# Two Helices Against Prefoldin Subunit 2: Reading a Binder Interface

## How the starting design sits

The target is prefoldin subunit 2 from Bacillariophyta, the diatoms; the sequence used may be one domain of it. Prefoldin helps unfolded proteins reach the chaperonin that folds them. Every structure and outcome below is computed, not measured, so experiments could tell a different story.

Target sequence: MSTDGRPLDENAVLVKYKELTAECSNLVNKITELEQDRNEHKLVEETLKPLDPNRRAFRLVGGVLVERTVGEVLPSVASNRSNLDEVIKNLEARLETKQKETAAWKAKYNIKTAEEAEAMRKQQMMAQQQSN

Starting binder sequence: PRRRRRELRRLLRRFRRLIELFLIVFLAFADFAEEFSKNPSGHGPSHRDSDSPDDFRANRRAFRVFNRFMSRLERLLREIRRLLEEQ

Computed backbone of the complex, before any changes:
Amino acid sequence: MSTDGRPLDENAVLVKYKELTAECSNLVNKITELEQDRNEHKLVEETLKPLDPNRRAFRLVGGVLVERTVGEVLPSVASNRSNLDEVIKNLEARLETKQKETAAWKAKYNIKTAEEAEAMRKQQMMAQQQSN
Amino acid sequence: PRRRRRELRRLLRRFRRLIELFLIVFLAFADFAEEFSKNPSGHGPSHRDSDSPDDFRANRRAFRVFNRFMSRLERLLREIRRLLEEQ
């Protein structure tokens, strides 16, 4: 049994691991929120797209309804949806980088989750029992 | 309380965005509910330019979209109320 499997400053290593996993969780939550907003914009876009471009529509400008046409409103909705797609794409790239960083930190310091540690204990107990 | 205030602010911004999107669809189809209830086989007399069957199908589609947005708004309002009622 190895006696040197523990990092020098175990508390600091675990604190950083928790920070890394929290950052990943926050990115996932933000991406999920923005995806909901994007899908709502997309639903409006799809609803307006088959309509006559000259049909009446309205924009909300500074709390005032301003009469426009579908042809004028649809590009604004589509632009907002496209901007959301871009922000989501950027956040997904950041999440991927952070996930790789988190996995590397976990592997470097041999950090085990509670579930992983329990599985290791069961496996060790079974192996010991068989050798007896 | 700081985390709760941040969450409430996020929910209120999302609610405002949903309302804006809802109004865009609703106002594009402003006559659909009232005229449909009153005269389901036709369009209102003031709507001659939109008498086509394509407009009828578009109004039915808009009604389904309104229901979808109303469901989303209701869920969001329940979450906002929940946060406001926490002690």

The binder is a small protein that lays two helices on the target. In the starting model, helix 1 does most of the work. Near its beginning, binder Arg14 and Arg17 pair with acidic residues on a target helix: Arg14 with Asp37 and Glu40, Arg17 with Asp37. Further along, binder Leu21 and Val25 rest against target Val44, Ile24 meets Val73, and Leu27 covers Phe58 and Leu65 on the target's strands. Helix 2 runs alongside, with Val65 and Arg68 on target Leu43, and Phe69 against Glu40 and Val44.

What does each of these side chains contribute? Change a few at a time, compare with the running best, and see.

## The middle of helix 1 and its neighbors

Trial 1. What happens if the binder combines Val25Leu, in helix 1, with Arg61Leu, in helix 2? Val25 packs against target Val44, while Arg61 makes only slight contact with Glu46 and Pro50.

Prediction: the pair is predicted to impair binding, and the starting design stays the running best. The model finds no dependable placement for the changed binder, so new contacts cannot be read. One possible reason is that Leu61 lacks the positive charge that suits nearby Glu46.

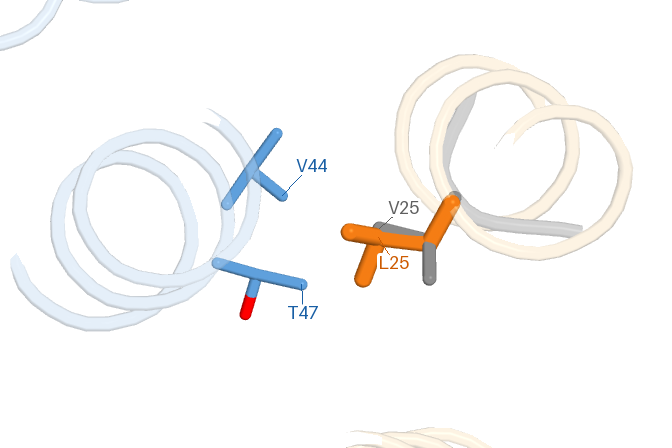
Close-up of Val25Leu near target Val44 and Thr47, with the old side chain in gray, the new one in orange and the target's residues in blue. In every panel, a dashed line is a polar contact in that particular model; the text follows the consensus of the predictions, so the two can differ.

Trial 2. Can helix 1 take Leu23Lys and Ala28Val while helix 2 takes Arg72Pro? Leu23 lightly touches target Leu60, Ala28 brushes Leu48, Arg55 and Arg56, and Arg72 lies against Glu40.

Prediction: the predicted effect is negative, and none of the three mutations is kept. Again the binder's position is too uncertain to interpret. Proline fits poorly inside a helix, so Arg72Pro may be part of the cause, though the trial cannot separate the three.

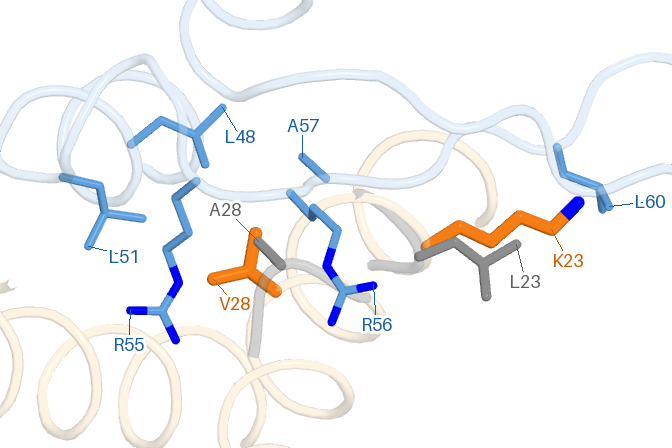
Close-up of Leu23Lys and Ala28Val near target Leu48, Leu51, Arg55, Arg56, Ala57 and Leu60.

Trial 3. How does the helix 1 surface respond to Leu21Arg together with Phe29Val? Leu21 packs on target Glu40, His41 and Val44; Phe29 covers Leu51 in a loop.

Prediction: this combination is predicted to diminish binding, so the running best is unchanged. No trustworthy arrangement emerges to show what Arg21 or Val29 would touch. Placing a charge beside greasy Val44 is a plausible cost, but the smaller side chain at 29 may matter too.

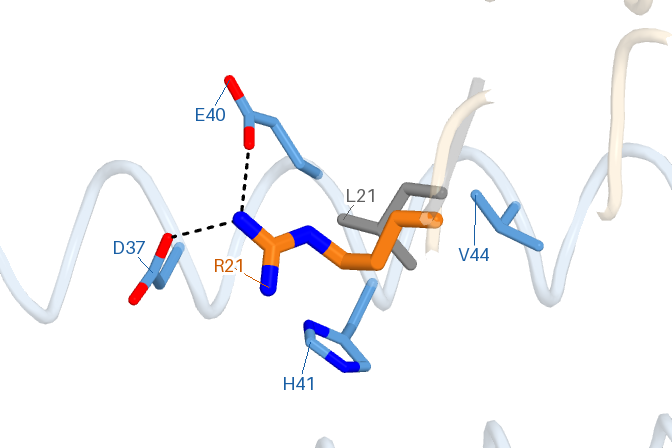
Close-up of Leu21Arg near target Asp37, Glu40, His41 and Val44.

Trial 4. What does one side chain in the middle of helix 1 contribute? Ile24Gly tests this alone, removing a residue that packs against target Val73.

Prediction: the mutation is predicted to impair binding, and Ile24 stays. The modelled complex loses its clear placement. Since nothing else changes, the result belongs to this position: glycine has no side chain with which to replace isoleucine's greasy contact, which probably explains the loss.

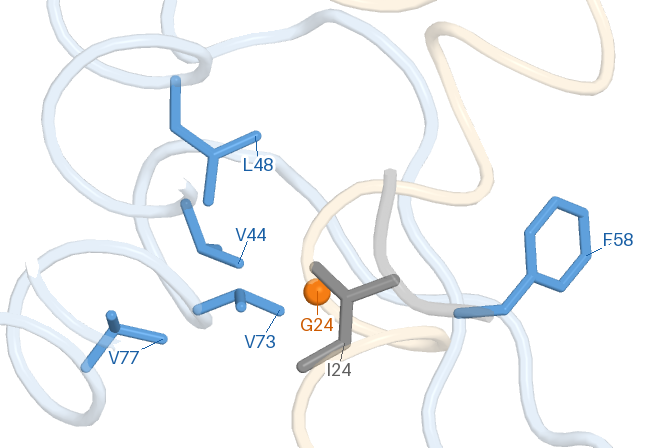
Close-up of Ile24Gly near target Val44, Leu48, Phe58, Val73 and Val77.

Trial 5. Is a positive charge at 14 enough if its shape changes and a neighbor turns polar? The mutations are Arg14Lys and Leu18Asn. Arg14 hydrogen-bonds to target Gln36 and forms salt bridges with Asp37 and Glu40; Leu18 packs on Glu40.

Prediction: the predicted effect is negative, and both original residues remain. The new contacts cannot be assigned with confidence. Lysine keeps the charge, so the loss of leucine's greasy surface at 18 may contribute, but the two changes are not tested apart.

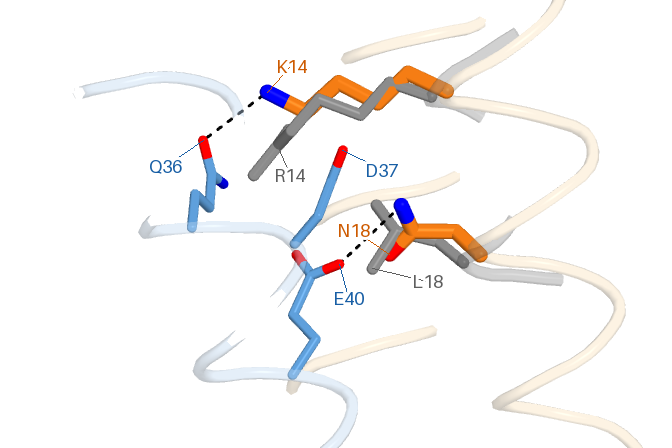
Close-up of Arg14Lys and Leu18Asn near target Gln36, Asp37 and Glu40.

## The strands, the loop and the facing helix

Trial 6. What if helix 1 gives up a large side chain while helix 2 gains a charged one? Leu27Gly removes a residue packed on target Phe58 and Leu65. Ala58Glu changes a residue near the start of helix 2 that only grazes Leu51.

Prediction: the pair is predicted to improve binding and becomes the running best. Gly27 keeps slight contact with Arg56, Ala57 and Phe58, while Glu58 forms a salt bridge with Arg55. Elsewhere, Leu23 now packs on Leu65, Ile24 packs on Arg59, and the backbones of Ala28 and Arg56 hydrogen-bond. The opposite charges at 58 and Arg55 offer a likely benefit, but neither mutation can claim the gain alone.

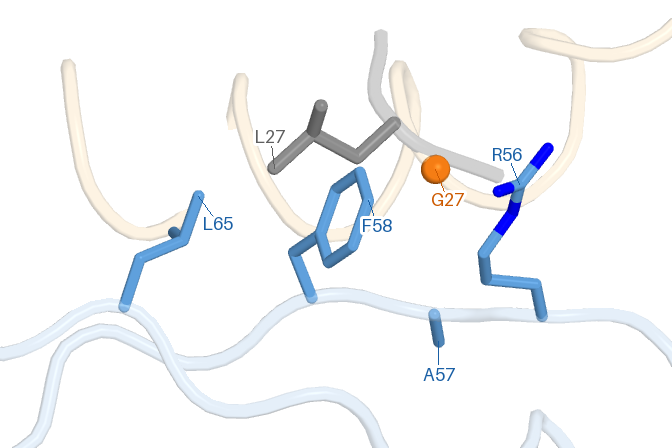
Close-up of Leu27Gly near target Arg56, Ala57, Phe58 and Leu65.

Trial 7. Could an aromatic ring serve at 21, and a flexible side chain at 26? Leu21Tyr alters the residue on target Glu40, His41 and Val44; Phe26Met alters the one packed on Phe58.

Prediction: together they are predicted to diminish binding, and the running best holds. Tyr21 keeps all three contacts and adds a hydrogen bond to His41, but Met26 has no steady contact with the target. Arg10 gains Glu33, Val25 gains Thr47 and Phe69 gains Leu43, while Arg72 loses its salt bridge with Glu40. The missing greasy contact with Phe58 is a reasonable suspect.

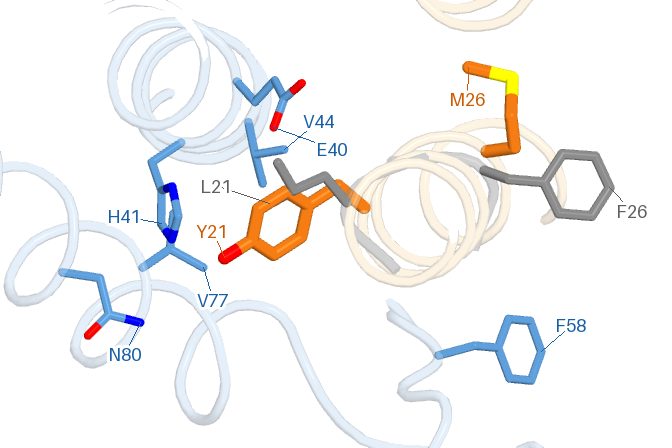
Close-up of Leu21Tyr and Phe26Met near target Glu40, His41, Val44, Phe58, Val77 and Asn80.

Trial 8. What does the Val44 contact make of a polar ring? Val25His replaces the valine that packs there, and Phe29Ile replaces a phenylalanine now resting on target Thr47.

Prediction: the predicted effect is strongly negative, so neither mutation is carried forward. The model cannot settle where the binder goes. Histidine is more polar than valine and may suit greasy Val44 less well, although Phe29Ile could share the blame.

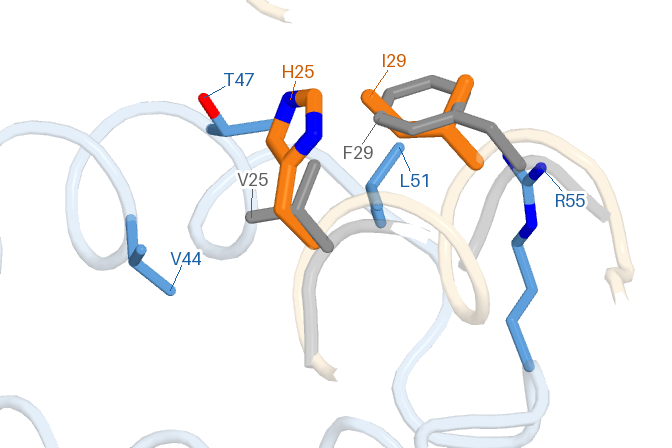
Close-up of Val25His and Phe29Ile near target Val44, Thr47, Leu51 and Arg55.

Trial 9. How much does helix 1 depend on what occupies 25? Val25Pro again changes the residue on target Val44, joined by Arg10Ile near the helix's beginning, where Arg10 lightly touches Glu33.

Prediction: the pair is predicted to impair binding by a wide margin, and the running best stands. Its pose is too unsure to supply new contacts. Proline's poor fit within a helix is the likeliest single reason, but Arg10Ile also removes a positive charge near an acidic residue.

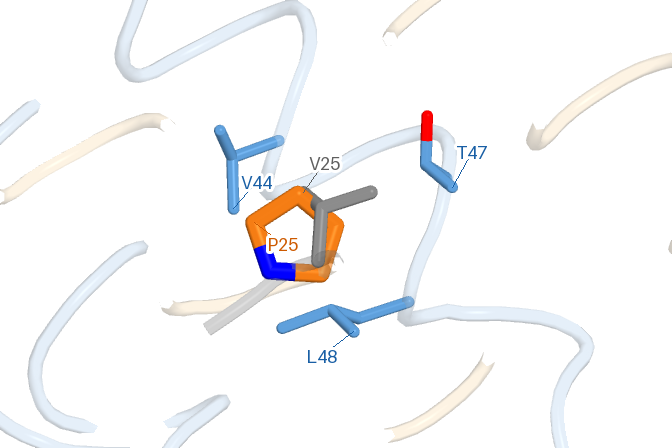
Close-up of Val25Pro near target Val44, Thr47 and Leu48.

## Helix 2 and the Phe58 surface

Trial 10. What follows from reversing a charge on helix 2? Arg68Glu acts alone on a residue that packs against target Leu43.

Prediction: the mutation is predicted to boost binding, and Glu68 joins the running best. It still packs on Leu43, and Arg10 now packs on Glu33. The credit belongs to Arg68Glu, but its own contact is unchanged, so the contacts do not clearly explain the gain.

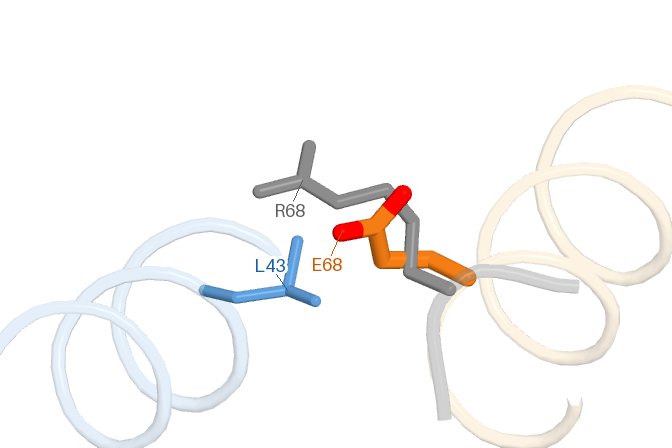
Close-up of Arg68Glu near target Leu43.

Trial 11. Can a smaller greasy residue cover target Phe58 while helix 2 reaches out with a small polar one? Phe26Leu changes the residue on Phe58; Ala62Thr changes one with no steady target contact.

Prediction: binding is predicted to improve, and both mutations enter the running best. Leu26 still packs on Phe58, and Thr62 now packs on Thr47. Leu23 also packs on Phe58 and joins it through a backbone-to-backbone hydrogen bond, while Glu58 packs on Pro50. Contacts from Leu18 to Glu40, Ile24 to Val73 and Glu68 to Leu43 disappear. Retained greasy contact at 26 plus new contact at 62 may explain the result, without showing which matters more.

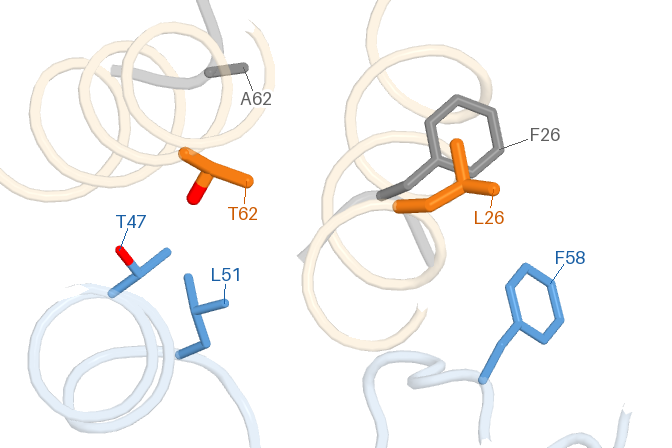
Close-up of Phe26Leu and Ala62Thr near target Thr47, Leu51 and Phe58.

## The arginine pair and the acidic patch

Trial 12. What happens when a negative residue facing two target arginines becomes positive? Asp31Lys, toward the end of helix 1, replaces a side chain that packs on Arg55 and Arg56, forms a salt bridge with Arg56 and hydrogen-bonds to its backbone. Arg10Gln accompanies it; Arg10 only grazes Glu33.

Prediction: the pair is predicted to diminish binding severely, so both are dropped. Lys31 packs only on Arg55, and Gln10 has no steady contact. Leu18 regains Glu40, Ile24 regains Val73 and Glu58 pairs with Arg55, but Arg14 loses Asp37, Ala28 loses its backbone link to Arg56, and Glu58 leaves Pro50. Like charges repel, which probably makes Lys31 a poor neighbor for these arginines.

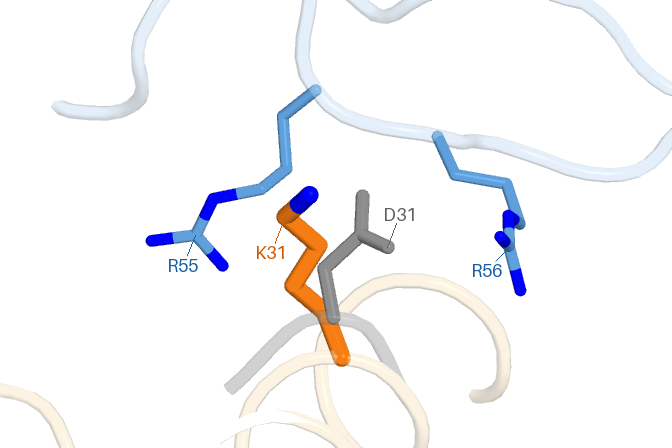
Close-up of Asp31Lys near target Arg55 and Arg56.

Trial 13. Can larger or differently charged side chains work along helix 1? Arg14Tyr replaces a residue packed on target Gln36 and paired with Asp37 and Glu40. Ala28Glu changes one whose backbone hydrogen-bonds to Arg55 and to the backbone of Arg56. Phe32Trp changes one that barely meets Arg55.

Prediction: the predicted effect is strongly negative, and the running best remains. No reliable set of contacts survives to inspect. Tyrosine lacks arginine's positive charge, a likely handicap beside Asp37 and Glu40, but three simultaneous changes prevent a firm assignment.

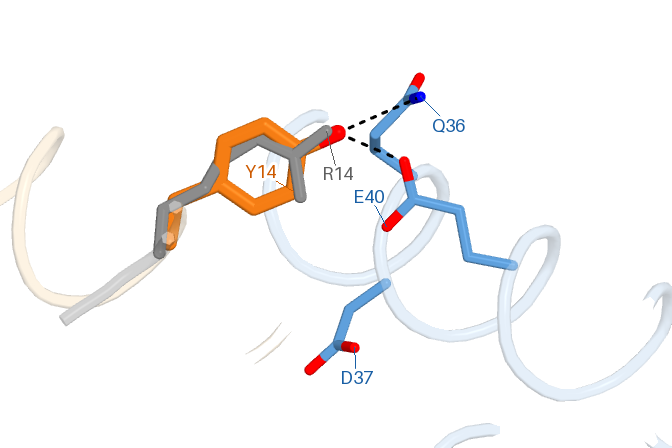
Close-up of Arg14Tyr near target Gln36, Asp37 and Glu40.

Trial 14. Would the strand surface reward a greasy side chain at 27 again? Gly27Ile fills a position that slightly touches target Arg56, Ala57 and Phe58. Ala28Asn alters its neighbor, whose backbone bonds to Arg55 and Arg56.

Prediction: this pair is predicted to impair binding, and Gly27 and Ala28 are retained. Ile27 does pack on Phe58, and Asn28 hydrogen-bonds to Arg55. Ile24 and Glu68 regain Val73 and Leu43. Yet Arg14 loses contact with Gln36 and Asp37, and Leu23 loses its backbone bond to Phe58. The added greasy contact may not repay those lost polar links.

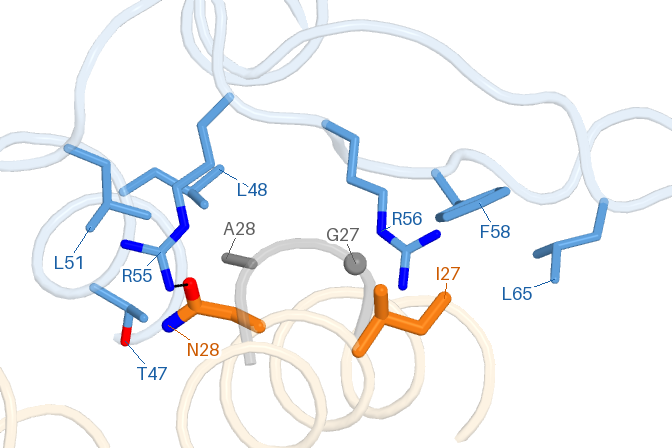
Close-up of Gly27Ile and Ala28Asn near target Thr47, Leu48, Leu51, Arg55, Arg56, Phe58 and Leu65.

## Helix 2 beside Glu40

Trial 15. Does it matter which positive residue faces Glu40? Arg72Lys tests this alone, replacing an arginine that packs on Glu40 and forms a salt bridge with it.

Prediction: the predicted effect is neutral, so the running best keeps Arg72. Lys72 makes the same packing contact and salt bridge, while Ile24 regains Val73 and Glu68 regains Leu43. Both residues carry a positive charge, which plausibly explains why the exchange costs so little.

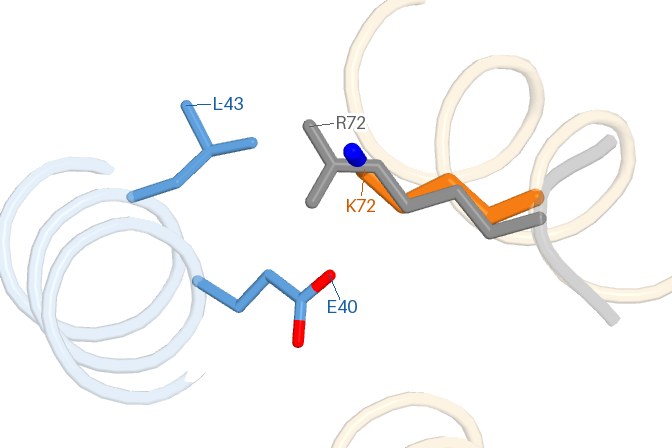
Close-up of Arg72Lys near target Glu40 and Leu43.

Trial 16. What does one added hydroxyl group do on helix 2? Phe69Tyr changes only the aromatic residue that packs on target Glu40 and Val44.

Prediction: the mutation is predicted to diminish binding by a large amount, and Phe69 stays. Tyr69 hydrogen-bonds to the backbone of Glu40 and packs on Leu43 and Val44. Leu18 and Ile24 gain Glu40 and Val73, but Arg14 loses Asp37, Leu23 loses Phe58 and Glu58 loses Pro50. Tyrosine's extra polarity may be unwelcome here, even with a hydrogen bond.

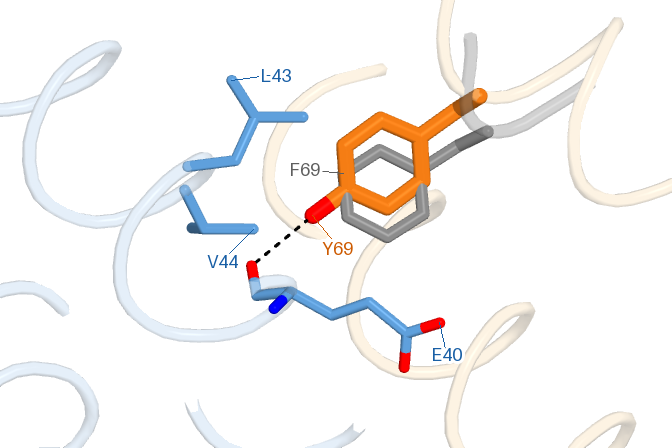
Close-up of Phe69Tyr near target Glu40, Leu43 and Val44.

## The end of helix 1 at Arg56

Trial 17. Must the residue facing Arg56 be charged? Asp31Ser replaces the aspartate that packs on Arg55 and Arg56, pairs with Arg56 and hydrogen-bonds to its backbone. Ala30Val changes a neighbor with slight Arg56 contact, and Arg72Lys returns beside Glu40.

Prediction: the trio is predicted to boost binding and becomes the running best. Ser31 keeps the hydrogen bond to Arg56's backbone but not the salt bridge or packing. Val30 still touches Arg56 only lightly, Lys72 preserves its predecessor's contacts, and Arg14 loses Asp37. Serine's small polar side chain evidently can keep one useful link, but the contacts do not explain the overall gain. Arg72Lys alone is neutral, so the improvement probably involves 30, 31 or the combination.

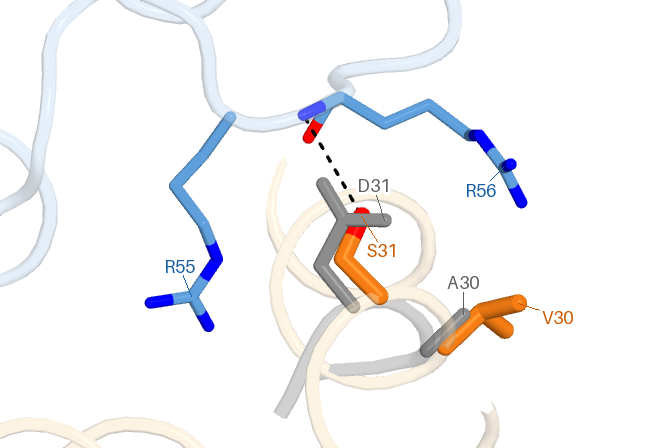
Close-up of Ala30Val and Asp31Ser near target Arg55 and Arg56.

## What this target wants from a binder

The last running best is the overall best, with a predicted improvement over the starting design that is large and a modelled interface that is confident.

Final binder sequence: PRRRRRELRRLLRRFRRLIELFLIVLGAFVSFAEEFSKNPSGHGPSHRDSDSPDDFRENRRTFRVFNEFMSKLERLLREIRRLLEEQ

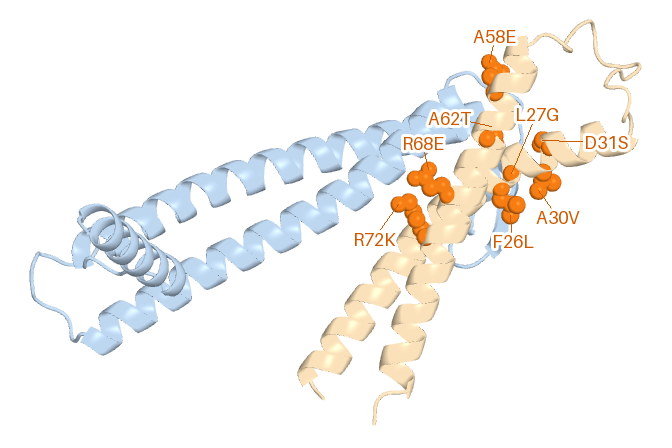
The whole final complex, with the target in pale blue, the binder in pale orange and the side chains that differ from the start as orange spheres.

The predictions favor a greasy center on helix 1. Leu21, Ile24, Val25 and Leu26 cover target Val44, Val73 and Phe58, among others. Ile24 has the clearest support, because its change to glycine is tested alone. At 26, leucine keeps the Phe58 contact that methionine loses, though both arrive with partners.

Around this center, charge should match the target. Positive residues at 14, 17 and 72 suit acidic Glu33, Asp37 and Glu40; at 72, lysine and arginine perform alike. Near Arg55 and Arg56, serine or aspartate at 31 looks safer than lysine, with the caution that both mutations at 31 come in company. Backbone hydrogen bonds from Leu23, Ile24 and Ala28 also tie helix 1 to the target's strand and loop.

On helix 2, the predictions favor phenylalanine at 69, where tyrosine alone is costly, and glutamate at 68, for reasons the contacts leave open. Thr62 and Val65 add contact with Thr47. Glycine at 27 and glutamate at 58 belong to a favorable pair, not two separately proven gains.

What should a designer avoid? Removing the side chain at 24 and adding polarity at 69 have the firmest predicted penalties. Proline at 25 or 72, a polar ring at 25 and a positive charge at 31 are also poor bets, though each is tested only alongside other changes. One more contact is not automatically a better binder: several trials gain contacts and still fare worse in the predictions.